# Nanobody mutations against a DksA C4-type domain protein

The target is a DksA C4-type domain-containing protein from Methylophaga.

Target sequence: MKKSLESQIYLQCPLIFRNKNAGLHVNLMQFGFDCGEGWFEILENLFLNIEAYSRQLLEQGRSIDKLPSAAQVKEKWGTLCVYIDNTDEHIETLIQAAGGRSCVTCEICGNPGKIIIESYYRVRCGICRNL

Starting nanobody, numbered sequentially: EVQLQASGGGLVQAGGSLRLSCAASGSISRGYVVAWYRQSPGKERELVAKSYAGVNLYADSVKGRFTISNDAAKNTVDLQMNSLKPEDTAVYYCNAVRTGGTSREDYDEDVWGQGTQVTVSS

Predicted complex (target, then binder):
């Protein structure tokens, strides 16, 4: 995804992205969001919710190194995949909801879309399927 | 690691029905995208149906005829195929992809079941 869009999310979510520069043997966030810009709002909503939750955990005494930490964000087989270290059932529920929305959201423009089967699998609206 | 086994294929007349099952060795009800694909000789593998987070998606060619469903008691994801046509003849595969958890356990790992042959005669 465009680095300017990724940076908007990173600035809003300092707790969950605190390790994004920690190197490839720690996580894969150096690659950014390996998906189309049409999913930006899905990802922004997801990470704002996880960040707010992480702030509550911190206020309740959770140590910083045990807070949720983003490990990888990518598209796979037309589905948004989000991997979080120190995850839990609440976070996984949020991830599942975002993944469900990605299945019906055009990856290019963010409008309602359908999965398209050509040489690879992708979610596109009727206009973007020909790009 | 989750392992998958597809079953329920066979020979059926056009207009008939079959139910395919994808049995999993571990829970696949949450945190997994489960999908049915099919492949005819000389063609690329194509998506038939996909289920994730309460969202069920279908290829246009099967919409209204096929239904994907979860059977938590049997730990299976089933594909009910009604109003079968000769063009539905293919080897059917099930697939699971983990969409959450930690990346250390889920690196680029696809789980595929063994295929099951569906043959629809006219």
């Amino acid at each position: 995804m465009k680095k300017s869009l990724e940076s908007q999310i990173y600035l809003q979510c300092p707790l969950i992205f605190r390790n994004k520069n920690a190197g490839l043997h720690v996580n894969l966030m150096q690659f950014g969001f390996d998906c189309g810009e049409g999913w930006f709002e899905i990802l922004e909503n997801l990470f704002l919710n996880i960040e707010a939750y992480s702030r509550q955990l911190l206020e309740q005494g959770r140590s910083i190194d045990k807070l949720p930490s983003a490990a990888q964000v990518k598209e796979k087989w037309g589905t948004l995949c989000v991997y979080i270290d120190n995850t839990d059932e609440h976070i996984e529920t949020l991830i599942q909801a975002a993944g469900g929305r990605s299945c019906v959201t055009c990856e290019i423009c963010g409008n309602p879309g359908k999965i398209i089967i050509e040489s690879y699998y992708r979610v596109r609206c009727g206009i973007c399927r020909n790009l | 690691e989750v392992q998958l086994q597809a079953s329920g294929g066979g020979l059926v007349q056009a207009g008939g029905s079959l139910r395919l099952s994808c049995a999993a060795s571990g829970s696949i009800s949450r945190g997994y995208v489960v999908a049915w694909y099919r492949q005819s000789p000389g063609k690329e593998r194509e998506l038939v149906a996909k289920s994730y987070a309460g969202v069920n998606l279908y290829a246009d060619s099967v919409k209204g005829r096929f239904t994907i469903s979860n059977d938590a008691a049997k730990n299976t994801v089933d594909l009910q195929m009604n109003s079968l046509k000769p063009e539905d003849t293919a080897v059917y595969y099930c697939n699971a992809v983990r969409t959450g958890g930690t990346s250390r356990e889920d690196y680029d790992e696809d789980v595929w079941g063994q295929g099951t042959q569906v043959t629809v005669s006219s």

All structures here are computer models, and every effect on binding is predicted from them rather than measured.

## V97N + G101H

Assessed together, V97N + G101H give a binder predicted to underperform the running best, the starting design. In CDR3, V97 packs against target K76 and W77, while the G101 backbone hydrogen-bonds to target I84 and E92. The variant has no reliable pose. Histidine may crowd that close backbone approach, or asparagine may suit the packing site poorly, but the two effects cannot be separated.

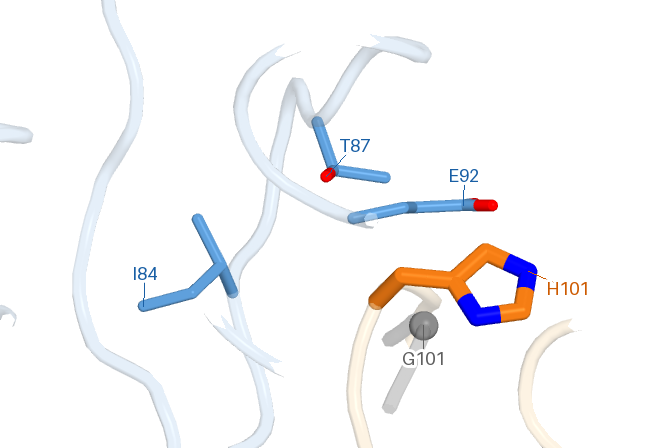
G101H beside target I84, T87 and E92, with the old side chain in gray, the new one in orange and target residues in blue. Dashes in these pictures mark polar contacts in a single prediction; the discussion ignores those that don't recur across predictions.

## D108G

Introducing D108G keeps the binder's predicted affinity about the same. This CDR3 residue loses its salt bridge to target K74 but retains its backbone hydrogen bond to target K76. Binder V55 also loses contact with target G100. The salt bridge appears dispensable, but with no gain, the mutation is not carried forward.

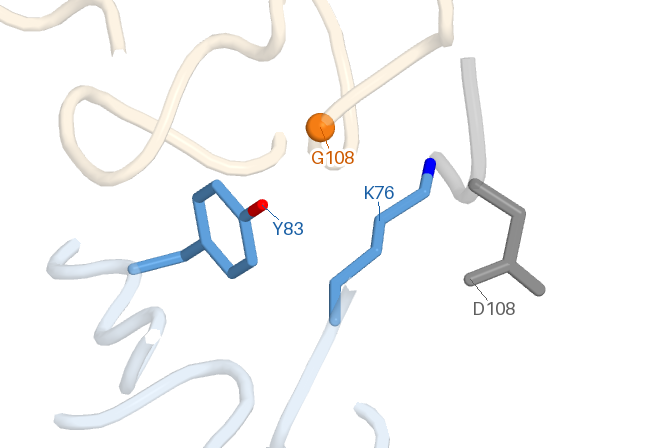
D108G near target K76 and Y83, with the old binder laid onto the new pose.

## R98K

With R98K in place, predicted binding stays level. Both residues hydrogen-bond to target Y83 through the CDR3 backbone, which probably explains why one long, positive side chain can replace another. Elsewhere, binder D108 loses its backbone bond to target K76, and binder K63 no longer sits near the like charge of target K114. The running best keeps R98.

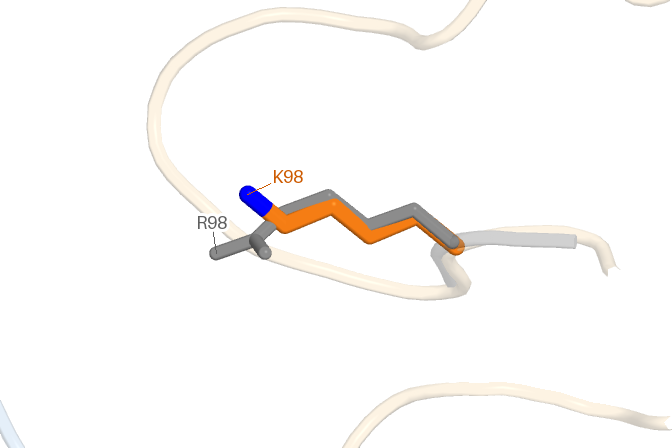
R98K, with no target residue close enough to be drawn.

## G101I + D106N

The G101I + D106N variant is predicted to underperform the running best. Before mutation, the G101 backbone bonds to target I84 and E92, and D106, also in CDR3, packs on target Y83. Afterwards, the complex cannot be modelled with confidence. A branched side chain may prevent the conformation glycine allows, although D106N could also contribute.

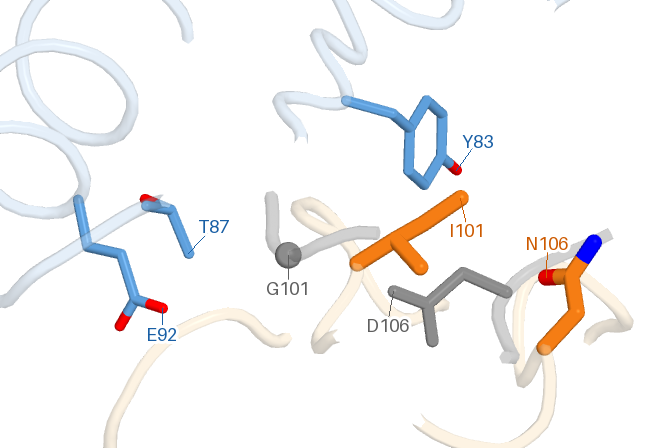
G101I + D106N near target Y83, T87 and E92.

## T99D

Introducing T99D lowers predicted affinity. T99 in CDR3 packs on target C81 and pairs backbone to backbone with V82 in a target strand. With aspartate, no dependable pose emerges. A plausible reason is that this snug site accepts a small, neutral side chain but cannot compensate for stripping water from a carboxylate.

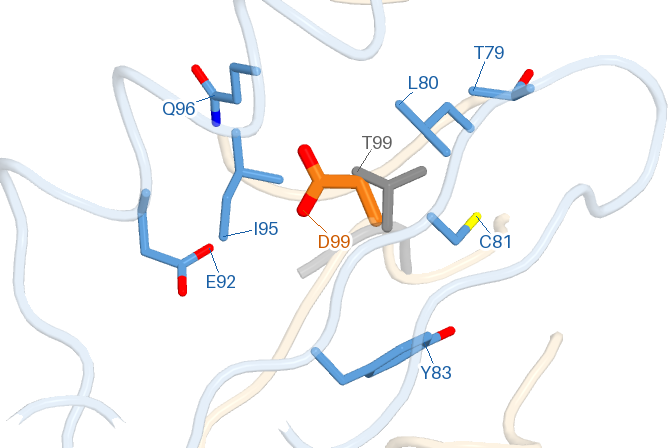
T99D among target T79, L80, C81, Y83, E92, I95 and Q96.

## K50N

With K50N in place, predicted binding falls. K50 in CDR2 hydrogen-bonds to target T79 and to the backbone of the target's W77–G78 loop, and it packs on target I115. The variant's placement is uncertain. Asparagine may be too small to supply either lysine's reach or its packing surface.

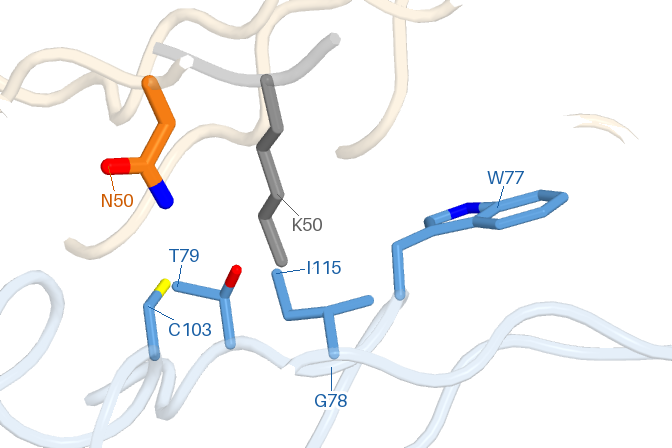
K50N near target W77, G78, T79, C103 and I115.

## T99E + S103R

The binder carrying T99E + S103R is expected to underperform the running best. In CDR3, T99 lies against target C81 and V82, while S103 has no steady partner. The model finds no convincing arrangement for the variant. This fits the idea that position 99 dislikes negative charge, though the added arginine prevents a clean attribution.

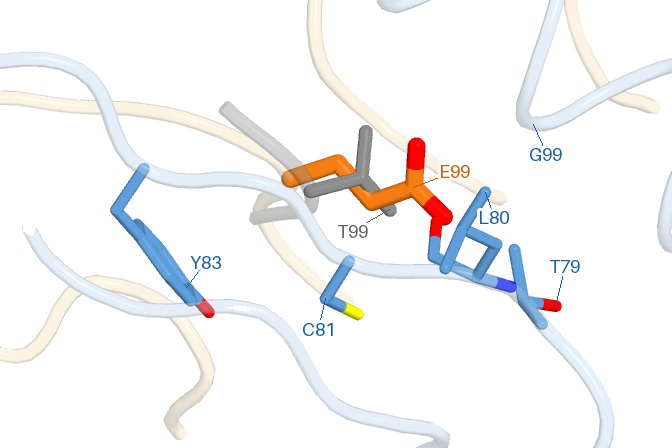
T99E near target T79, L80, C81, Y83 and G99.

## A53I + V55S

Introducing A53I + V55S leaves predicted affinity roughly unchanged. Both CDR2 positions face a target helix. I53 packs on target Q96 as alanine does, while S55 gives up valine's contact with target G100. Either both changes matter little or their effects offset, and neither is kept.

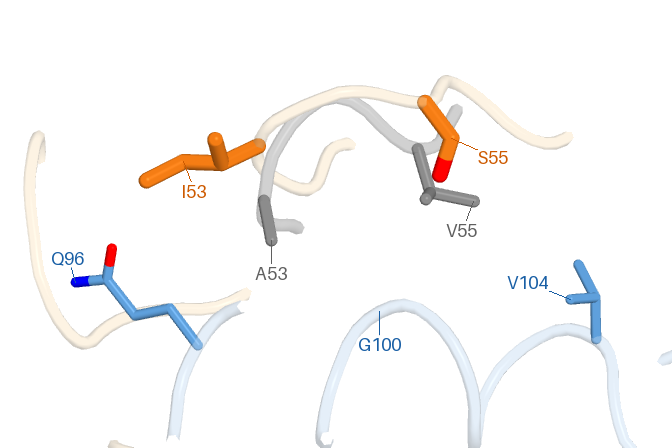
A53I + V55S beside target Q96, G100 and V104.

## L57I + D106H

With L57I + D106H in place, modelled binding stays level. In CDR2, I57 extends leucine's packing on target C103 to include V104. In CDR3, H106 loses aspartate's contact with target Y83. Binder framework residue Y37 also gains packing on target W77. These gains and losses may balance, and the starting design remains the running best.

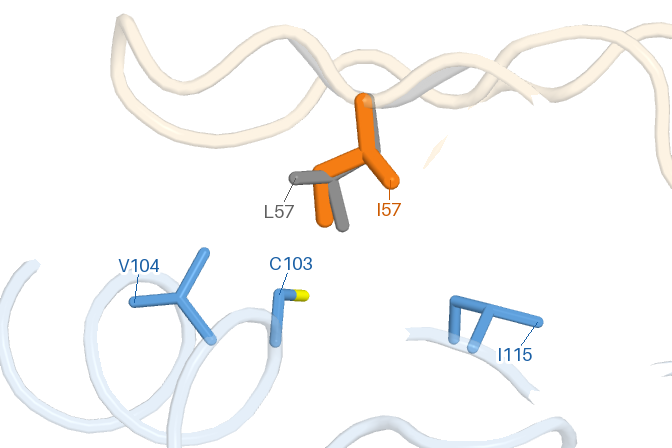
L57I near target C103, V104 and I115.

## V55N + G100R

Assessed as a pair, V55N + G100R are predicted to underperform the running best. Binder V55 rests on the target helix at G100, while the binder's own G100, in CDR3, only grazes target V82, Y83, E92 and I95. The variant yields no trustworthy pose. Position 55 has already accepted a polar serine, so arginine crowding the CDR3 site seems the likelier cause, though it is not isolated.

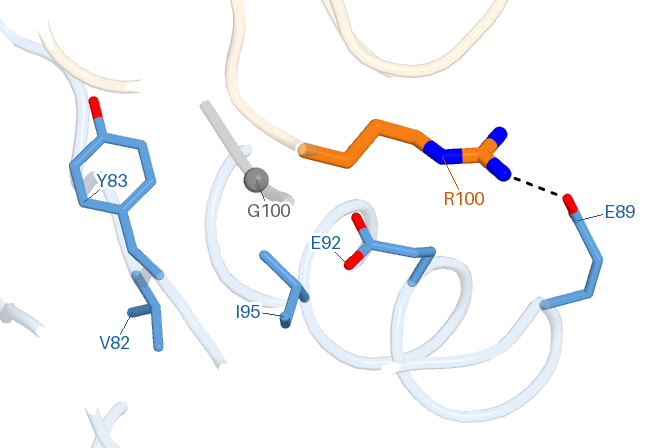
Binder G100R near target V82, Y83, E89, E92 and I95.

## K50H

Introducing K50H keeps predicted affinity about where it is. Histidine loses lysine's hydrogen bonds to target W77, G78 and T79, but still packs on target I115 and adds target C103. In the binder framework, Y37 gains a hydrogen bond to target Y121 as R45 loses one, and K63 moves away from target K114.

Positive charge therefore seems optional at position 50. The ring may compensate through packing that the smaller asparagine cannot provide. K50 stays in the running best.

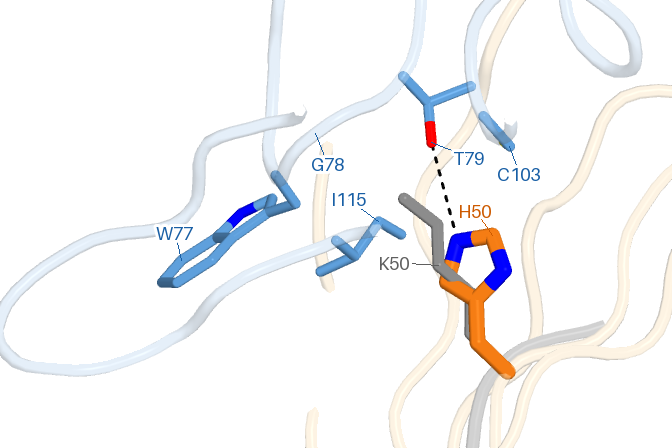
K50H near target W77, G78, T79, C103 and I115.

## T99D + D110E

With T99D + D110E in place, predicted binding falls. T99 normally contacts target C81 and V82, while D110 in CDR3 forms a salt bridge with target K76 and a hydrogen bond to target W77. No reliable pose remains to show what replaces these contacts. T99D is unfavorable alone, so this says little about D110E except that it offers no rescue.

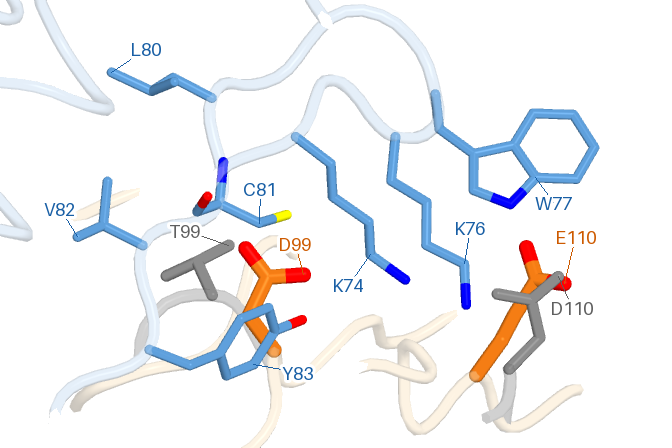
T99D + D110E near target K74, K76, W77, C81, V82 and Y83, with the variant laid onto the earlier design's pose.

## G101D + D106I

The G101D + D106I variant is computed to underperform the running best. It alters the residue whose backbone bonds to target I84 and E92, and the one that packs on target Y83. Its pose is unresolved. Histidine, isoleucine and aspartate at binder position 101 all accompany weaker predictions, suggesting that having a side chain is itself the problem, although each comes with a second mutation.

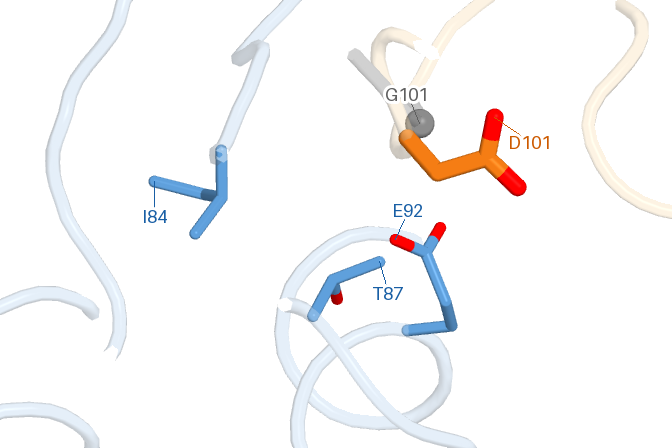
G101D beside target I84, T87 and E92.

## R98F + G100H

Introducing R98F + G100H lowers the binder's expected affinity. The R98 backbone bonds to target Y83, and binder G100 lies lightly against target V82, Y83, E92 and I95. The variant cannot be placed confidently. As with G100R, bulk may crowd this stretch of CDR3, but phenylalanine could also be responsible.

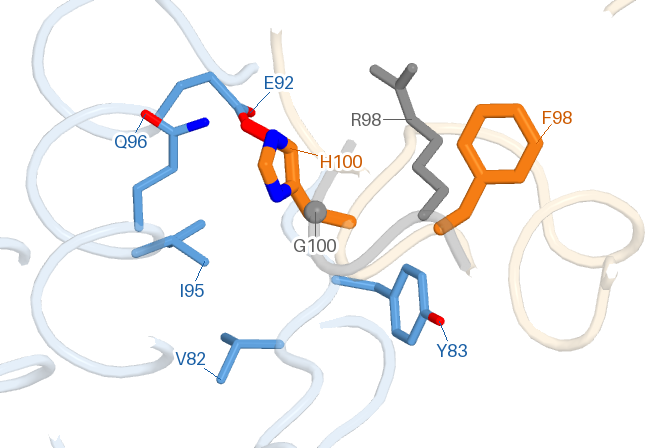
Binder R98F + G100H near target V82, Y83, E92, I95 and Q96.

## T102E

With T102E in place, predicted binding rises sharply, and the variant becomes the running best. T102 in CDR3 hydrogen-bonds to target D85, whereas E102 only brushes the target from Y83 to T87. Its own contacts do not explain the gain.

The changes around it may. The binder's S103 backbone now bonds to target D85, binder E109 replaces D108 as the salt-bridge partner of target K74, and binder Y52 adds packing on target C103. Binder V33 loses its packing on target T79, and binder K63 leaves the like-charged target K114. Glutamate may favor a slightly different seating of the loop.

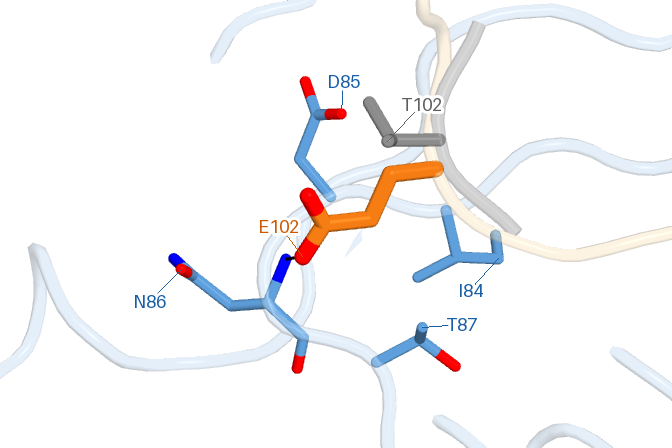
T102E beside target I84, D85, N86 and T87.

## A53G + L57I

Assessed on the T102E background, A53G + L57I give a binder predicted to outperform the running best, and both are carried forward. In CDR2, G53 exchanges alanine's packing on target Q96 for a backbone hydrogen bond to it. I57 keeps the contact with target C103 and adds I115, while binder Y52 gains a hydrogen bond to the backbone of target L80.

Glycine may let the loop settle against the helix while isoleucine fills a hydrophobic patch. L57I has appeared before only in a neutral pair, so neither mutation can take sole credit.

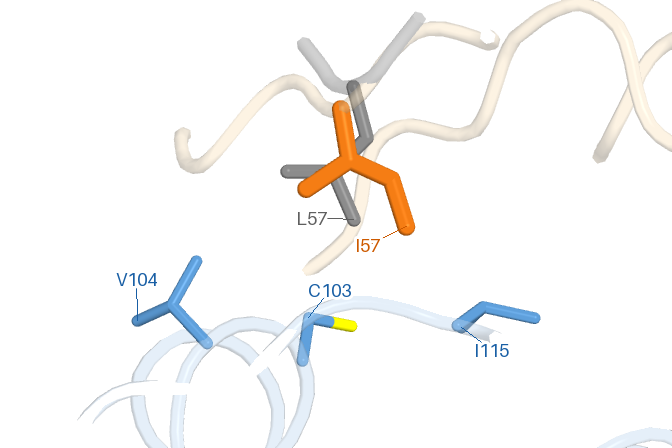
L57I near target C103, V104 and I115.

## V33A + V97L

Introducing V33A + V97L raises predicted affinity over the running best, and both are kept. In CDR1, V33 by now only skims target Q96, and A33 similarly skims target T79. In CDR3, V97 now packs on target T79, as does L97. The new contacts lie nearby: the binder's Y32 backbone bonds to target Q96, and binder T99 regains packing on target C81. Shrinking one hydrophobic side chain while enlarging the other may improve the fit around target T79, but their shares are unknown.

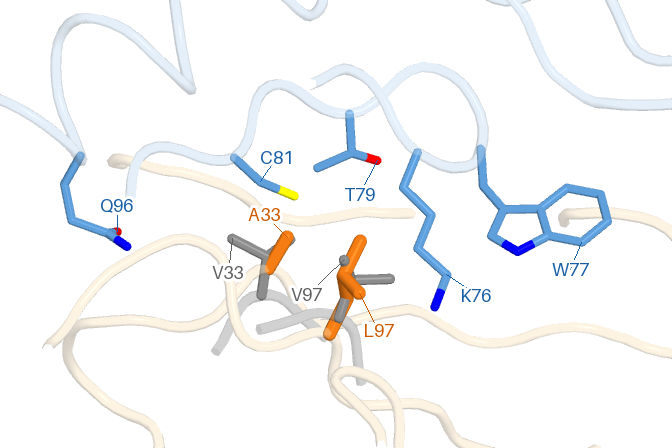
V33A + V97L near target K76, W77, T79, C81 and Q96.

## The final design

The best design overall carries V33A + A53G + L57I + V97L + T102E. It has a confidently modelled interface and is predicted to bind far better than the start. In this model, binder E102 packs on target D85 and hydrogen-bonds to the backbone of target N86.

Final sequence: EVQLQASGGGLVQAGGSLRLSCAASGSISRGYAVAWYRQSPGKERELVAKSYGGVNIYADSVKGRFTISNDAAKNTVDLQMNSLKPEDTAVYYCNALRTGGESREDYDEDVWGQGTQVTVSS

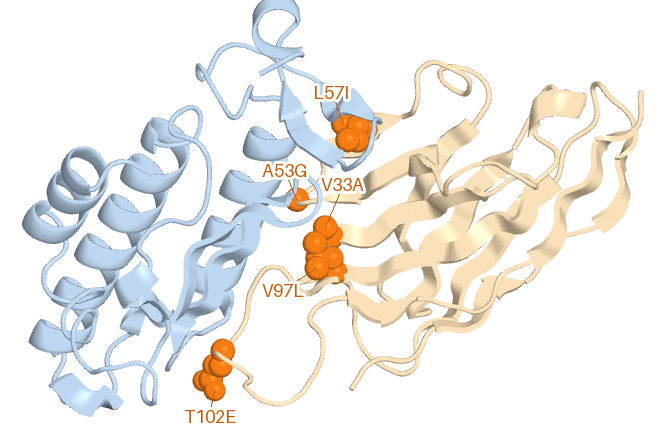
The final complex, with the target in pale blue, the binder in pale orange and side chains that differ from the start as orange spheres.

## What the target wants from a binder

The predictions favor a CDR3 that runs along target V82 to D85, held by backbone hydrogen bonds from binder positions 98, 99, 101 and 103. They favor small, neutral threonine at 99, probably glycine at 100 and 101, and glutamate at 102, which gives the one large gain.

Around target T79 and the Q96–C103 helix, the models prefer close packing: binder Y52, small residues at 33 and 53, and aliphatic L97 and I57, though the last four are supported only in pairs. Binder position 50 accepts lysine or histidine. Framework Y37 and L47 cover target Y121, with L47 also reaching I115 and I117.

Complementary charges complete the modelled interface. Binder E109 and D110 meet target K74 and K76, binder D60 meets target K114, and binder R30 meets target E89. The predictions argue against acidic residues at binder position 99, asparagine at 50 and, less directly, added bulk at 100 or 101.